Fitting a nanobody to the surface of an antitoxin

The surface this nanobody covers is mostly loop, with a short stretch of helix alongside, and it mixes charged side chains with hydrophobic ones. It belongs to a ribbon-helix-helix domain protein, the antitoxin component of a toxin-antitoxin system.

Target sequence: MEKKIKTGEKEVKMVSIKVTEDFLDKFDLSVRYEAGTVLEFDEERAQDVVGRGLAEYAEPELPQG

Starting nanobody: QVQLVQSGGGLVQAGGSLRLSCAASVRISSTYDMGWYRQAPGKQRELVADISRRGRIYYADSGKGRFTISRDNAKNTVYLQMNRLKPEDTAVYYCHAYKPGPDADEAWGQGTQVTVSS

Backbone model:
Amino acid sequence: MEKKIKTGEKEVKMVSIKVTEDFLDKFDLSVRYEAGTVLEFDEERAQDVVGRGLAEYAEPELPQG
Amino acid sequence: QVQLVQSGGGLVQAGGSLRLSCAASVRISSTYDMGWYRQAPGKQRELVADISRRGRIYYADSGKGRFTISRDNAKNTVYLQMNRLKPEDTAVYYCHAYKPGPDADEAWGQGTQVTVSS
């Protein structure tokens, strides 16, 4: 099941990724993501970093009651 | 630390073209993520385009379709070709480099002014 966070009338799909090589957040260069870290990115950002070989998709957290 | 030397800015009329260059002191292919950022007066620095260490490219919406980032591995140089320039493209443009790992390295170029007159 895909984790979704709604912001007003726009849907922002969040996906989990596991960082495989360190990289800086291109939109905020003060932030560094380290290999081994599991993060949640929006779908477009996740596709970018996975396509760059810097991360891989991880299993999303399942909501439990 | 890598050193980045920029060139190619200047004054150009709207609709014109410029090519910015960013020459690195060391090999950057397969090793450094490279990016172009810009800062207009009174605004925060923003991403324009980047090219990852493996060559994958991203363009910010502001220049998508008009700007092209490229890398010449033999010259250790990254370029930004800017076509159909608009007055809102006026800014100081900076190149940025990052290498990960235990010997992480990060640097900025000195900046180059691009001025687009209407």
């Amino acid at each position: 099941m895909e984790k979704k966070i709604k912001t007003g009338e726009k849907e922002v799909k969040m996906v989990s990724i596991k960082v495989t090589e360190d990289f800086l957040d291109k939109f905020d260069l003060s932030v560094r993501y380290e290999a081994g870290t599991v993060l949640e990115f929006d779908e477009e950002r996740a596709q970018d970093v996975v396509g760059r070989g810097l991360a891989e998709y991880a299993e999303p957290e399942l909501p439990q009651g | 630390q890598v050193q980045l030397v920029q060139s190619g800015g200047g004054l150009v009329q709207a609709g014109g073209s410029l090519r910015l260059s960013c020459a690195a002191s060391v090999r950057i292919s397969s090793t450094y993520d490279m990016g172009w950022y810009r800062q207009a007066p009174g605004k925060q620095r923003e991403l324009v385009a980047d090219i990852s260490r493996r060559g994958r490219i991203y363009y910010a919406d502001s220049g998508k379709g008009r700007f092209t980032i490229s890398r010449d591995n033999a010259k250790n140089t990254v370029y930004l070709q800017m076509n159909r320039l608009k007055p809102e493209d006026t800014a100081v443009y900076y190149c940025h480099a990052y290498k990960p790992g235990p010997d992480a390295d990060e640097a900025w170029g000195q900046g180059t002014q691009v001025t687009v007159s209407s």

Numbering is sequential along each chain and follows no antibody scheme. At the start, the binder's CDR2 loop faces target E21, K26 and R52, its CDR3 loop lies against target D22, F23, L24 and L29, and its framework meets target K26, F27 and L29.

Structures and outcomes alike are computed: a prediction model, not an experiment, judges each interface. Each variant carries one or two swaps in the binder and is compared with the parent sequence, the best design so far.

1. D50R + S52N is predicted to be very damaging. In the parent, binder D50 forms salt bridges with target K26 and R52, and binder S52 rests against that same arginine. The variant cannot be placed reliably on the target. A positive charge facing two others is a plausible cause, though the two CDR2 swaps are not separated.

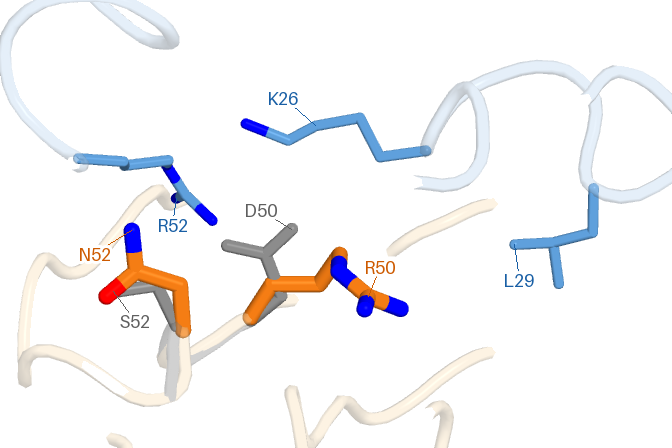
D50R + S52N laid onto the parent's pose, with old side chains in gray, new ones in orange, and target K26, L29 and R52 in blue. Dashes in these pictures mark polar contacts in a single prediction; the text counts only contacts that most of the models share.

2. S52W + I57W scores far below the parent sequence. Binder S52 sits against target R52, which binder I57 only grazes. With tryptophans at both CDR2 positions, no dependable binding mode emerges. There may be too little room for the rings, but either could be responsible.

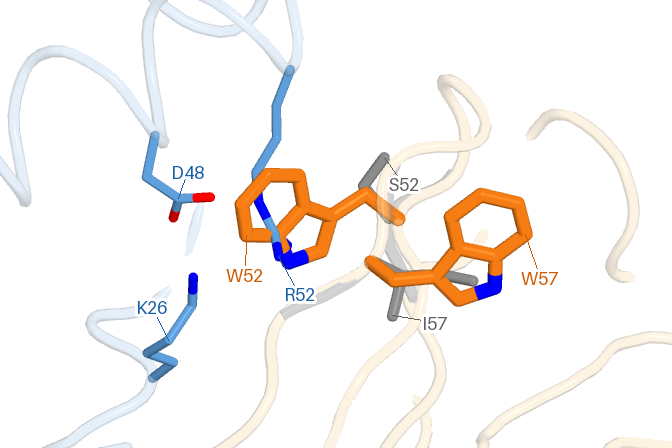
S52W + I57W laid onto the parent's pose, with target K26, D48 and R52.

3. Y58N is expected to hurt badly. This CDR2 tyrosine lies against target K26 and F27, and with asparagine the binder's placement becomes uncertain. An aromatic ring can cover a lysine's carbon chain and a neighboring phenylalanine, a job for which a small polar amide is probably ill suited.

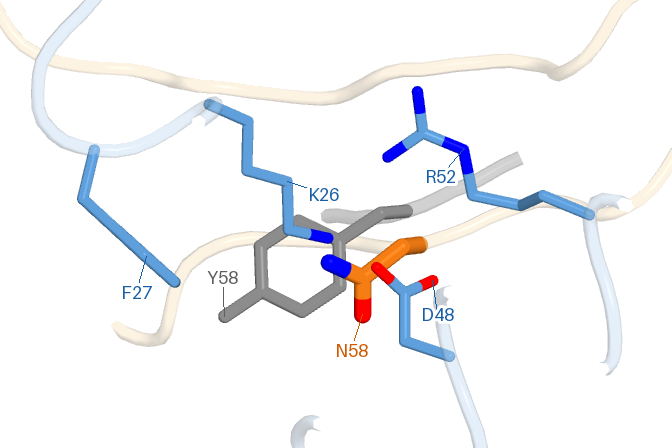
Y58N with target K26, F27, D48 and R52.

4. R53K + I57L scores below the parent. Binder R53 forms a salt bridge with target E21 and a hydrogen bond to the backbone of target D22. Lysine keeps the bridge but loses the bond, while binder L57 brushes target R52 just as isoleucine does. That points toward arginine's richer hydrogen bonding, without ruling out the second swap.

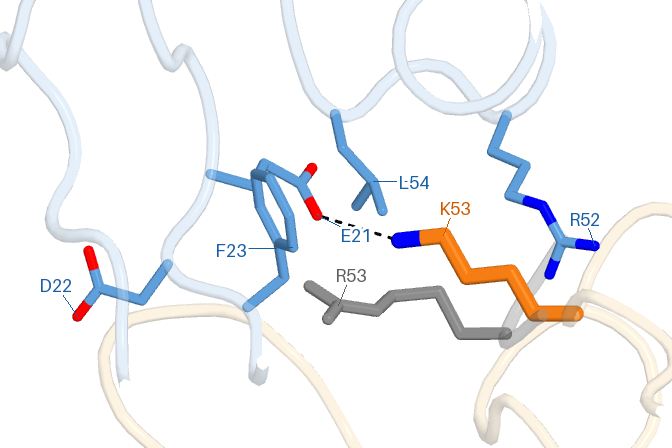
R53K with target E21, D22, F23, R52 and L54.

5. D33E is expected to help, and it joins the parent sequence. The CDR1 aspartate makes only faint contact with target F23, whereas glutamate forms a salt bridge with target R52. The charge is unchanged, so the gain likely comes from the reach of one extra methylene group.

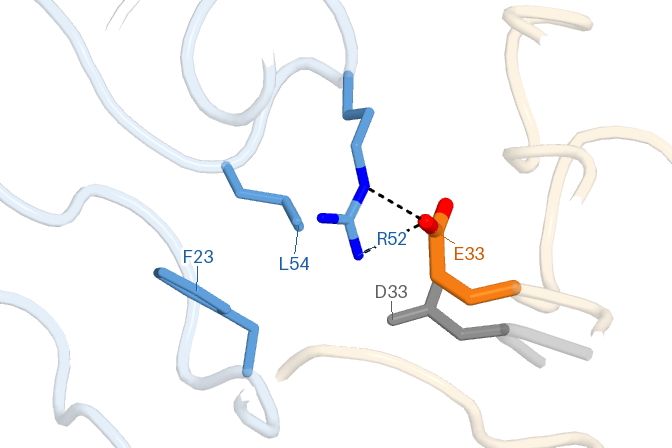
D33E with target F23, R52 and L54.

6. T31I + P102R is predicted to be advantageous, and both swaps are carried forward. Binder position 31, in CDR1, has no lasting contact with the target before or after. Position 102, in CDR3, only skims target D22 as either residue. The contacts do not explain the gain.

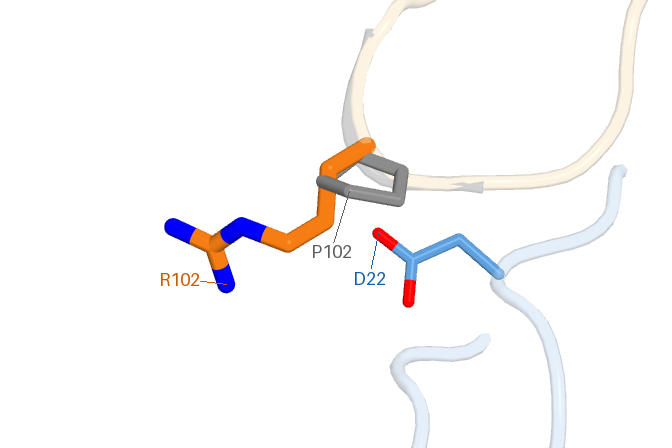
P102R beside target D22.

7. With D50S, the design scores far below its parent. Serine removes the negative charge that pairs with target K26 and R52, and the model no longer settles on a trustworthy complex. Since serine is small, the missing charge is a likelier cause than crowding.

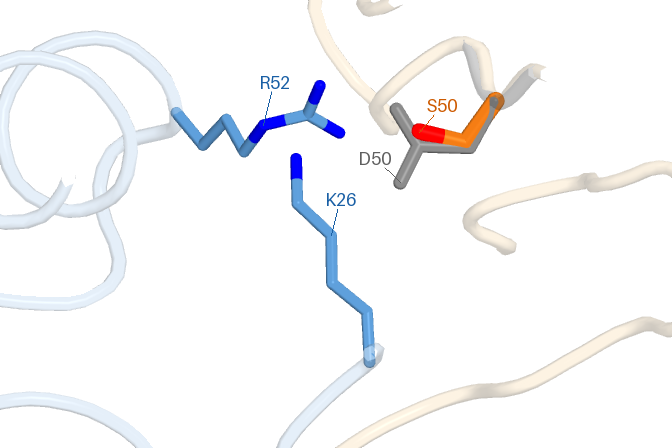
D50S laid onto the parent's pose, with target K26 and R52.

8. R102F is predicted to be strongly damaging. Both side chains hardly reach target D22, but hydrogen bonds vanish elsewhere: from binder R53 to the backbone of target G53, and from binder Y98 to the backbone of target L24. A hydrophobic ring here may shift CDR3 and alter how the binder sits.

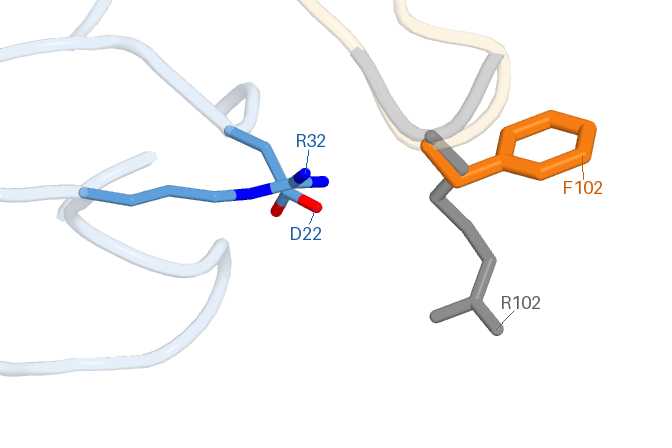
R102F with target D22 and R32.

9. D50N + Y58V is expected to hurt severely. Asparagine keeps aspartate's shape without its charge for target K26 and R52, and valine lacks the ring that covers target K26 and F27. The resulting complex is too uncertain to read. Both positions have already suffered from single swaps, so either may contribute.

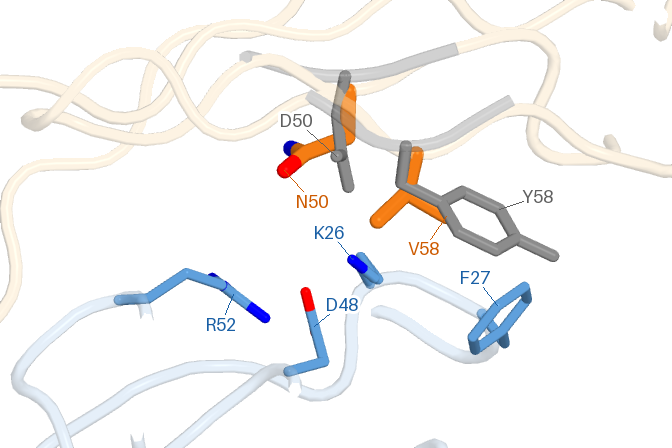
D50N + Y58V with target K26, F27, D48 and R52.

10. P100H + G101H scores far below the parent sequence. Binder P100 leans on target L54. Histidine keeps that contact, adds target E21 and F23, and hydrogen bonds to the backbone of target D22. Next door, binder H101 loses glycine's backbone-to-backbone hydrogen bond with target D22. Proline and glycine strongly influence loop shape, which may matter more here than added contacts.

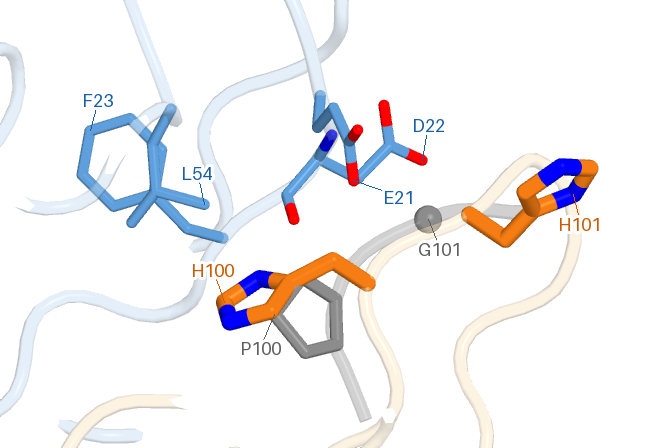
P100H + G101H with target E21, D22, F23 and L54.

11. G101K is predicted to be tolerated but brings no gain, so the parent keeps glycine. The backbone bond to target D22 gives way to glancing contacts with target E21, D22 and R32, while binder R53 gains a hydrogen bond to the backbone of target R52. These changes may offset each other. Glycine appears dispensable, which casts some suspicion on P100H in the previous variant.

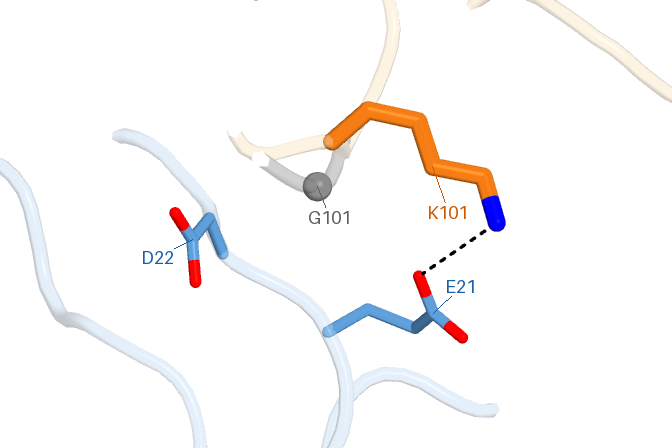
G101K with target E21 and D22.

12. R54Y scores above the parent and is carried forward. In the parent, this CDR2 arginine rests against target R52 and no longer has its starting salt bridge to target E21. Tyrosine makes only marginal contact with target R52. The benefit may come from removing a positive charge beside another.

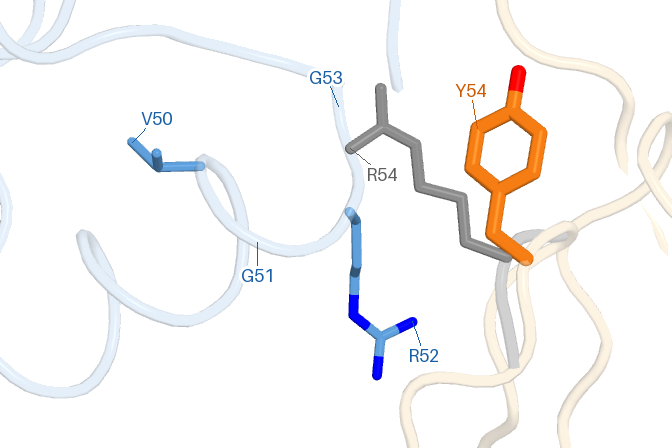
R54Y with target V50, G51, R52 and G53.

13. I51Y comes out about level with the parent sequence and is not adopted. Isoleucine and tyrosine both have minimal contact with target R52, suggesting that this CDR2 side chain contributes little to the interface.

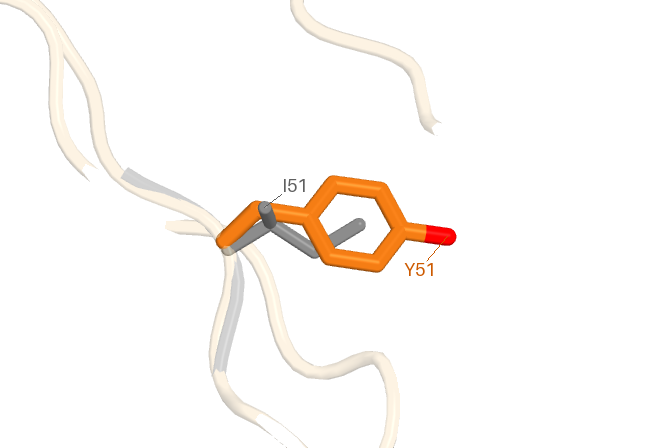
I51Y, with no target residue close enough to be drawn.

14. P100K is expected to do serious harm. The parent's proline sits against target L54, and with lysine the prediction finds no convincing arrangement. A compact, rigid ring probably suits both that leucine and the shape of CDR3, a reading that also fits the histidine variant.

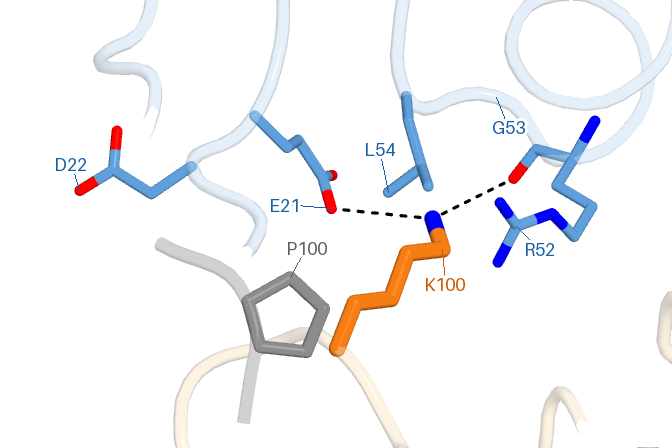
P100K with target E21, D22, R52, G53 and L54.

15. R102P, a return to the starting residue, is predicted to be neutral, and arginine stays. In place of a light touch on target D22, binder P102 and G101 form backbone hydrogen bonds with target R32. Arginine's lack of advantage hints that T31I mattered in variant 6, although the parent has since acquired R54Y.

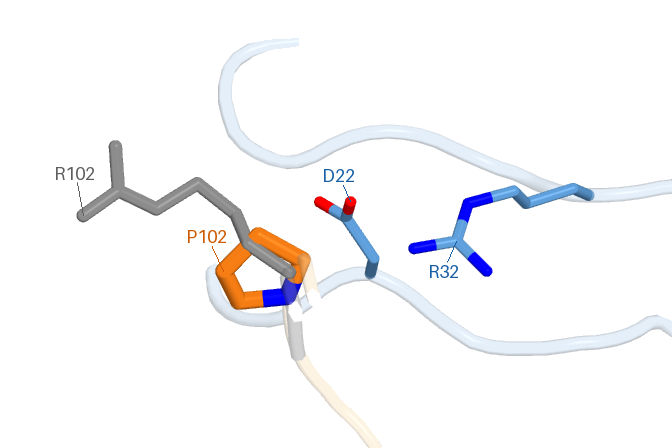
R102P with target D22 and R32.

16. R53W + Y98W is predicted to be highly damaging. Binder R53 pairs with target E21 and bonds to the backbone of target G53. Binder Y98 covers target F23 and L24 and bonds to the latter's backbone. The variant has no reliable placement, so lost charge and added bulk cannot be told apart as causes.

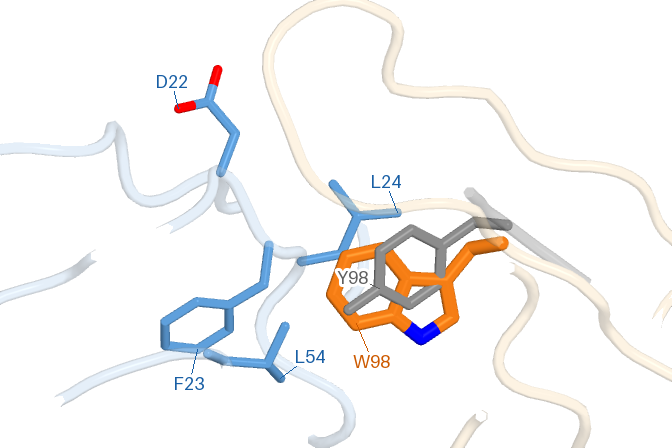
Y98W laid onto the parent's pose, with target D22, F23, L24 and L54.

17. D50M scores far below the parent. Methionine still lies against target K26 and R52 but cannot form salt bridges, and binder Y98 loses its bond to the backbone of target L24. Binder R53 gains a bond to the backbone of target R52, and binder R56 no longer holds its positive charge close to that arginine, yet these changes do not compensate. Packing seems a poor substitute for charge at position 50.

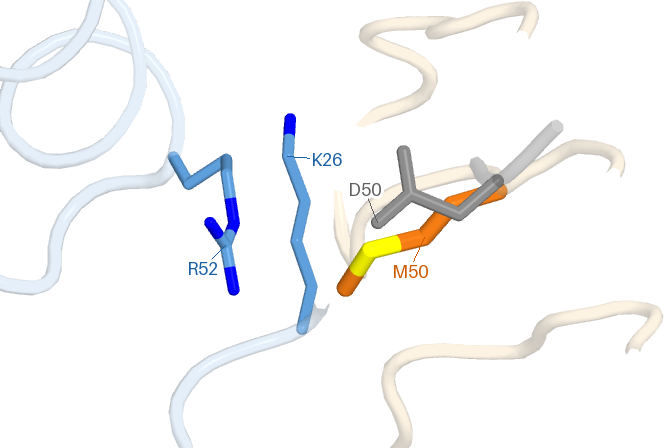
D50M with target K26 and R52.

The best design is variant 12, which carries T31I + D33E + R54Y + P102R. It scores far above the starting nanobody, and its interface is predicted with confidence.

Final sequence: QVQLVQSGGGLVQAGGSLRLSCAASVRISSIYEMGWYRQAPGKQRELVADISRYGRIYYADSGKGRFTISRDNAKNTVYLQMNRLKPEDTAVYYCHAYKPGRDADEAWGQGTQVTVSS

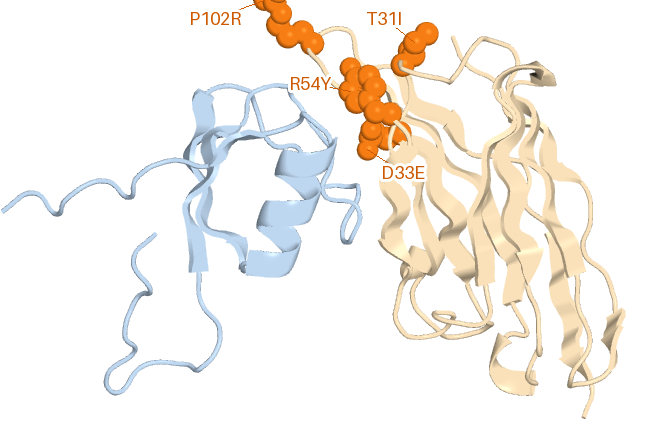
The whole final complex, with the target in pale blue, the binder in pale orange, and the side chains that differ from the start as orange spheres.

The predictions favor a binder that answers target K26 and R52 with negative charge: aspartate at binder position 50 for both, and glutamate at 33 to reach the arginine. Nearby, they favor arginine at binder 53 for target E21, and tyrosine over arginine at binder 54. Binder R56, never swapped, pairs with target D48 in the final model.

For the hydrophobic surface, the favored design keeps binder Y58 on target K26 and F27, binder Y98 on target F23 and L24, and binder P100 on target L54. Binder Y37, H96 and W108 cover target L29, and binder L47 meets target K26 and F27, though alternatives there are untested.

The swaps to avoid, by these predictions, are those that remove the charge at binder 50, the aromatic ring at 58 or the proline at 100, along with phenylalanine at 102 and paired tryptophans at 52 and 57 or at 53 and 98. There is more freedom at binder 51 and 101, where tyrosine and lysine, respectively, are predicted to be tolerated.